Mutations in a minibinder against a Mycobacteriales SCO4402 family protein

The binder covers a mixed surface on its target, a SCO4402 family protein from Mycobacteriales: helices bearing both hydrophobic and acidic side chains, bordered by loops with aromatic residues. All structures and outcomes here come from computational models, and none has been checked by experiment.

Target sequence: MADDARDFTFDIDELDQLVIERMIGVEELESTMTDVQYPEMRKSALDALEAFADPDYQRRVWIDHEFPQENFYDDLDVNVSILYDDCVVVPDPRSRIGTVLVDGPEVDRLIELDQVLGPMIGRLRNAPDATYLGDSEWPMVVTAARAALAAMRDA

Starting design, 92 residues: PSRKEVIEELVKELVELIKEYKEKRDPEVLERMKETIKELLRLIPGTGLSEAEAYLRAAAVIIGEAEGASEDEVRMILLEARLAQKYSYVPR

Predicted structure:
Amino acid sequence: MADDARDFTFDIDELDQLVIERMIGVEELESTMTDVQYPEMRKSALDALEAFADPDYQRRVWIDHEFPQENFYDDLDVNVSILYDDCVVVPDPRSRIGTVLVDGPEVDRLIELDQVLGPMIGRLRNAPDATYLGDSEWPMVVTAARAALAAMRDA
Amino acid sequence: PSRKEVIEELVKELVELIKEYKEKRDPEVLERMKETIKELLRLIPGTGLSEAEAYLRAAAVIIGEAEGASEDEVRMILLEARLAQKYSYVPR
């Protein structure tokens, strides 16, 4: 009798189905991704870099909360977390070659981004987003993010 | 009793709570889920997370430990939780 599958969600079949359903939704966004083990992570890192590369978006969305659609939320912490915690393309992008990154210029561009952004996070910690955007080194973060984004798109 | 066995018991409880919450949206079930996740986060290294993210992070770690998943497989589920926060945000 396999009737416990409905009362115990650690049934492997139910668990696999849940994971597959979430991954399928992300896969549709990956039709143009490079050949890495986790193209979903690569796409998400690219999207986060687009946010860091766009000061007008940062002002409209992170500061003014002019979200582009219903049920949408974004801020600095979301994008920092994507890069450092979820995809982990920083602070050691070399460790992500083959899984999220390719062995090319993008690796150095991400190292350069972390050299500014990492210490800034250490200094500013939980300060409001506006404090980050007003930091004298924030234009360097934007420039480094644009360079990393361009490198990842050319791969 | 192994660390894995303790985690499995807590996951079993969390899974039942998640299922019950999906059906009834009972705030008391959510509070119990938070308590279960808090215990799991003590046993599995974690960070300060939003309520919704904490549920998915705990589940991802539990699934990864139970299935022998790699760090990246666990991170994939955590990324899914982040994207759900970003694109399917529903304030409570």

The starting design binds mainly through helix 4 in the model, from D72 near the target's Y38 to Y87 against the target's F72. Each trial mutates the baseline, the best binder so far, and is compared with it.

Trial 1. E67I with L79F is predicted to impair binding severely. In the baseline, L79 on helix 4 sits among target M41, S44, D86 and C87, while the binder's loop residue E67 only grazes target I12. The variant cannot be placed reliably on the target. The larger ring may fit the leucine's site poorly, but the two mutations are not separated.

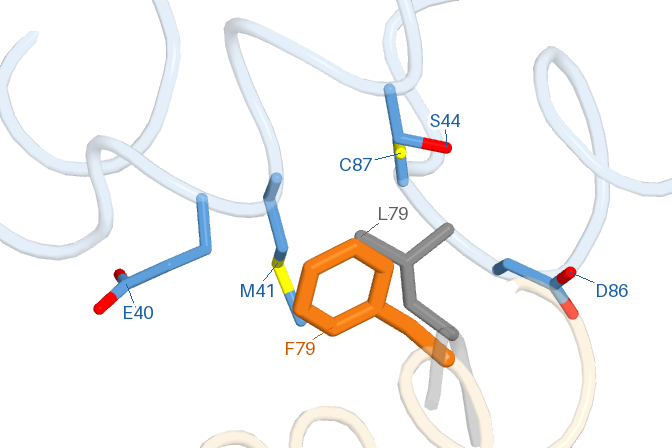
L79F is shown with the old side chain in gray, the new one in orange, and target E40, M41, S44, D86 and C87 in blue. Dashes in these pictures mark polar contacts in a single prediction; the text counts only contacts that most of the models share.

Trial 2. I62G with S88Y far outperforms the baseline in silico, and both mutations are carried forward. Loop residue 88 goes from brushing target N71 to forming a backbone-to-backbone hydrogen bond with it. Position 62, in helix 3, has no lasting target contact before or after. The binder repositions, bringing its L49, L78 and K86 against target N71, D86 and V78, respectively. This trial alone cannot credit either mutation.

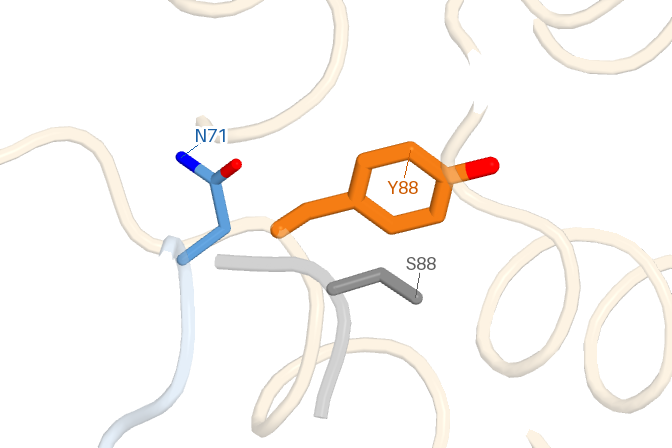
S88Y is shown beside target N71.

Trial 3. S70T is computed to be strongly unfavorable. Either side chain at this loop position makes only glancing contact with target Y38, yet the binder moves and its Y88 loses the backbone bond to target N71. Threonine's branched side chain may alter the loop leading into helix 4.

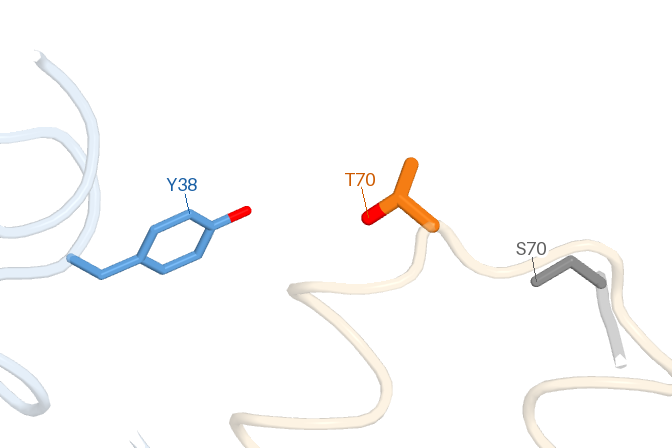
S70T is shown near target Y38, with the old binder superimposed on the new pose.

Trial 4. M76S with Y87W, both in helix 4, is expected to reduce affinity greatly. Methionine lies against target Y38, E40 and M41, whereas the short serine scarcely reaches M41. Tryptophan keeps the tyrosine's contacts with target Q69 and F72. The binder shifts, placing its E80 near the like-charged target E40. Lost methionine packing is a plausible cause, though it is not isolated.

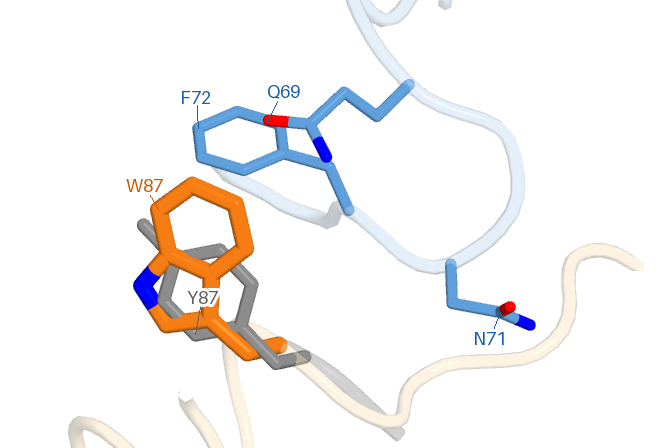
Y87W is shown with target Q69, N71 and F72.

Trial 5. R57M, in helix 3, underperforms badly in silico. Neither residue contacts the target consistently, but the binder settles differently: its L49, L78 and K86 leave target N71, D86 and V78, while its R82 picks up V78. Removing the charge presumably acts indirectly, in a way the contacts do not reveal.

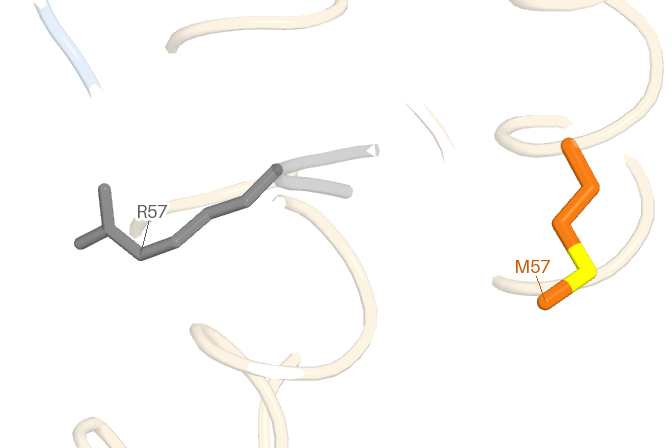
R57M is shown with the old binder overlaid on the new pose and no target residue close enough to draw.

Trial 6. K38A leaves predicted binding about the same and is not kept. The helix 2 lysine only skims target D7, F8 and D11, and alanine gives up those contacts, suggesting that they contribute little.

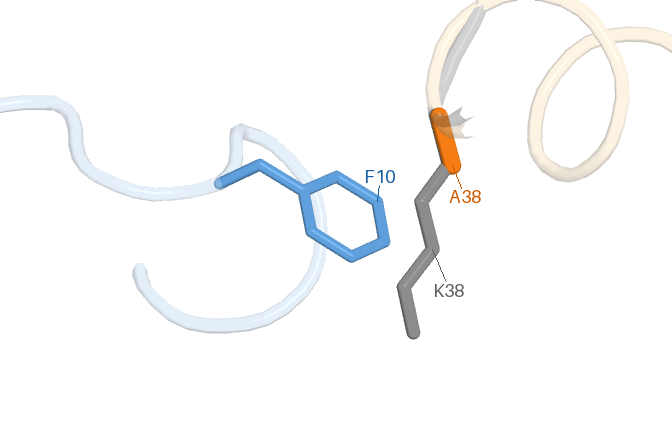
K38A is shown near target F10, with the old binder overlaid on the new pose.

Trial 7. D72R with R82L is predicted to impair binding sharply. Both original helix 4 residues form salt bridges, D72 with target R96 and R82 with target D86, and they also rest against target Y38 and S81, respectively. The variant has no dependable bound arrangement. One mutation puts a positive charge where the target offers another, and the other removes an aspartate's partner, so either could be responsible.

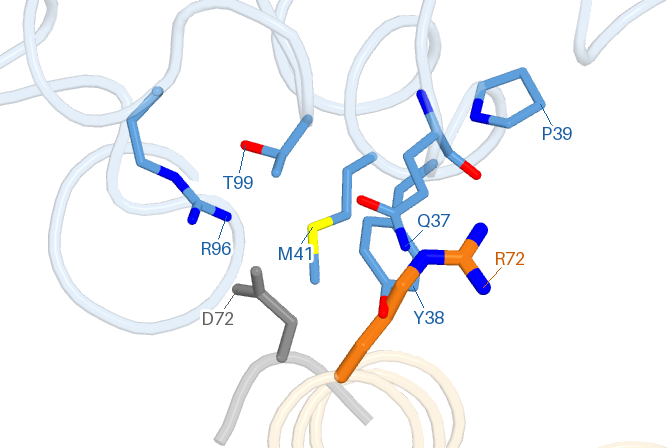
D72R is shown near target Y38, M41, R96 and T99, with the variant superimposed on the earlier design's pose.

Trial 8. A54Y is computed to be roughly neutral and is not adopted. This helix 3 position has no persistent target contact even with the larger ring. Binder R57 gains contact with target L18, without evident benefit.

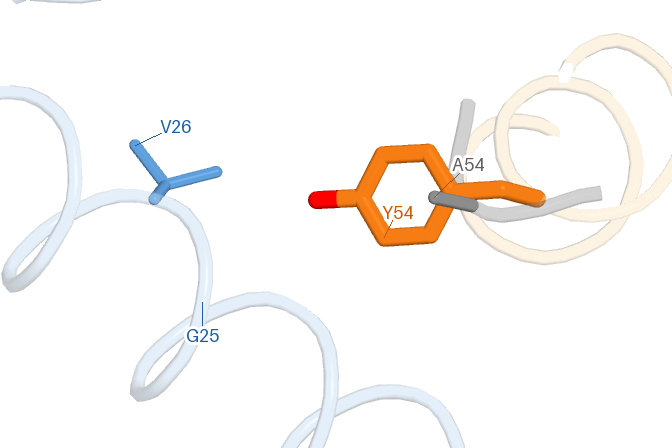
A54Y is shown with target G25 and V26.

Trial 9. M76L with L79V is expected to reduce affinity substantially. Leucine at 76 retains target Y38 and M41 but loses E40. L79 nestles among target M41, S44, I82, D86 and C87, whereas valine makes only marginal contacts. The binder also moves, and its R82 leaves target S81. Both replacements are hydrophobic, which suggests that reach and shape matter at one or both positions.

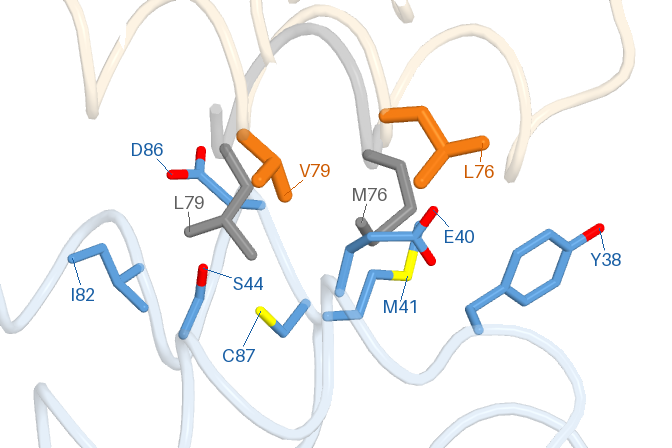
M76L and L79V are shown with target Y38, E40, M41, S44, I82, D86 and C87.

Trial 10. E31L, in helix 2, is computed to be highly unfavorable. Neither residue engages the target steadily, so local contacts offer no explanation. The repositioned binder gains a salt bridge from its E80 to target R22, but its L78, K86 and Y89 lose their packing against target D86, V78 and F67.

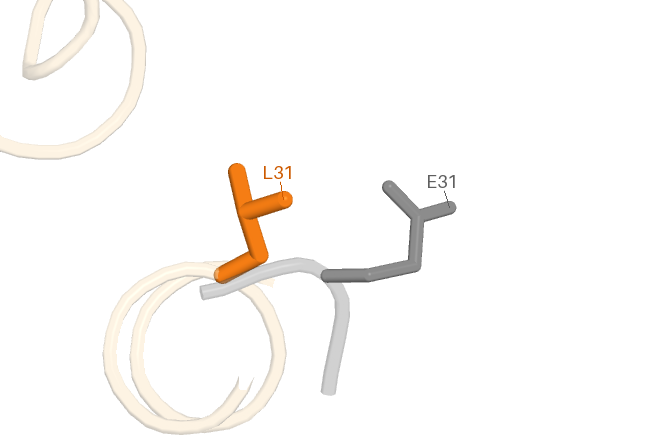
E31L is shown with the old binder superimposed on the new pose and no target residue within drawing range.

Trial 11. Y88S is predicted to improve binding, and this return to serine becomes the baseline, with G62 retained. Serine makes the same backbone hydrogen bond to target N71, so that bond does not require the ring. Binder Y89 gains packing against N71, while binder K86 loses target V78. The smaller side chain may let its neighbor settle closer to the target loop.

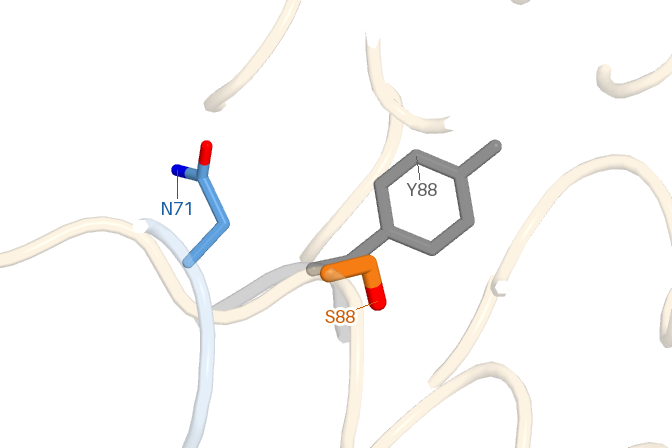
Y88S is shown next to target N71.

Trial 12. K86S underperforms the baseline by a wide margin in silico. The helix 4 lysine lies along target F72 and D74 and forms a salt bridge with D74. Serine keeps the backbone bond to target Y73 and adds a side-chain hydrogen bond to that backbone, which apparently cannot replace the lost charge and packing. As the binder shifts, its K4 and L49 also release target N71, and its E51 releases target Q69.

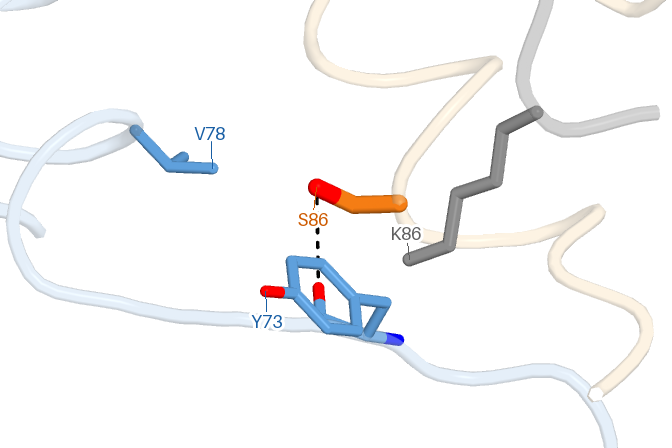
K86S is shown with target Y73 and V78, with the old binder overlaid on the new pose.

Trial 13. L79F with S88A is expected to reduce affinity. Phenylalanine keeps target M41 and S44 but exchanges I82 and D86 for M23 and E40, and residue 88 loses its backbone bond to target N71. The binder reorients, with its K34, I37 and L41 meeting target F8 or F10. The ring may displace helix 4, but again it is not tested alone.

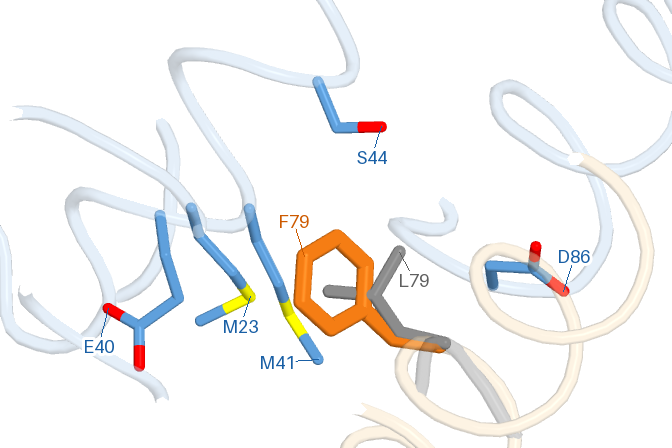
L79F is shown with target M23, E40, M41, S44 and D86, with the old binder superimposed on the new pose.

Trial 14. L83M makes no appreciable difference to computed binding and is set aside. The helix 4 leucine lightly touches target S44 and I82, and methionine holds neither. Binder K86 regains target V78 while binder L79 loses target I82, changes that may offset each other.

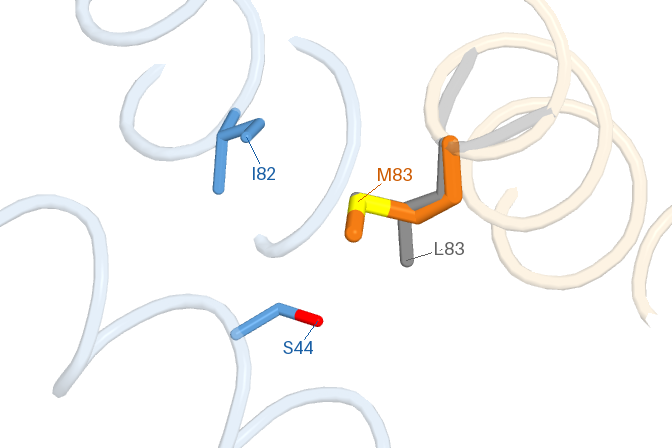
L83M is shown with target S44 and I82.

Trial 15. K86R leaves expected affinity essentially unchanged, and lysine stays. Arginine preserves the packing against target F72, the backbone bond to Y73 and the salt bridge with D74. Set beside the serine result, this suggests that a long, positively charged side chain is what counts here.

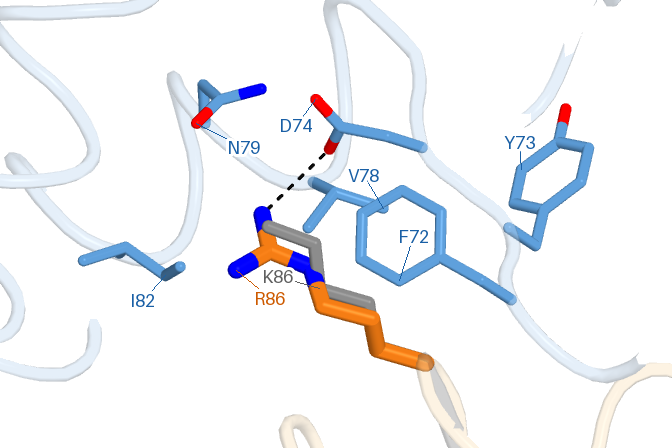
K86R is shown with target F72, Y73, D74 and V78.

Trial 16. E73D with S88D is predicted to impair binding markedly. On helix 4, D73 forms a hydrogen bond to target Y38, which glutamate hardly contacted, and D88 keeps the backbone bond to target N71. However, the binder moves into contact with target V19, R22 and D85, and its K4, L49 and E51 lose their hold on target N71 and Q69. Those losses may outweigh the gains, though which mutation causes them is unresolved.

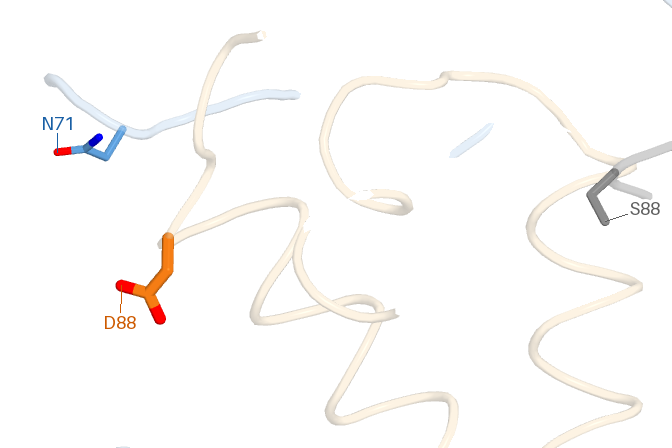
S88D is shown beside target N71, with the old binder overlaid on the new pose.

The best design is the baseline from trial 11: PSRKEVIEELVKELVELIKEYKEKRDPEVLERMKETIKELLRLIPGTGLSEAEAYLRAAAVGIGEAEGASEDEVRMILLEARLAQKYSYVPR

It far outperforms the starting design in silico, and its interface is predicted with confidence. Because position 88 returns to serine, I62G is the only net mutation and accounts for the computed gain. Glycine there has no stable target contact, so it may work by changing how the binder's helices pack together.

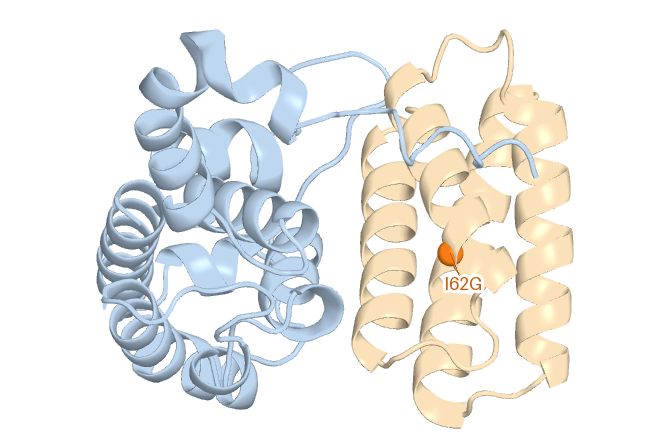
The final complex is shown with the target in pale blue, the binder in pale orange, and the change from the start, I62G, marked by orange spheres.

The predictions favor an interface carried by binder helix 4, with glycine at 62 in the preceding helix. They favor methionine at 76 reaching across target Y38, E40 and M41, and leucine at 79 among target M41, S44, I82 and D86. Around these sit complementary charges: an acid at 72 for target R96, arginine at 82 for target D86, and lysine or arginine at 86 for target D74. Of these five positions, only 86 is mutated alone, so its preference is the best supported.

At the target's loop from F67 to Y73, the predictions favor aromatic residues at binder 87 and 89, serine at 88 with its backbone bonded to target N71, and support from binder K4, L49 and E51. They argue against shortening 76, resizing 79 or breaking the salt bridges. They also counsel care away from the main contacts, since E31L, R57M and S70T each carry a large computed cost.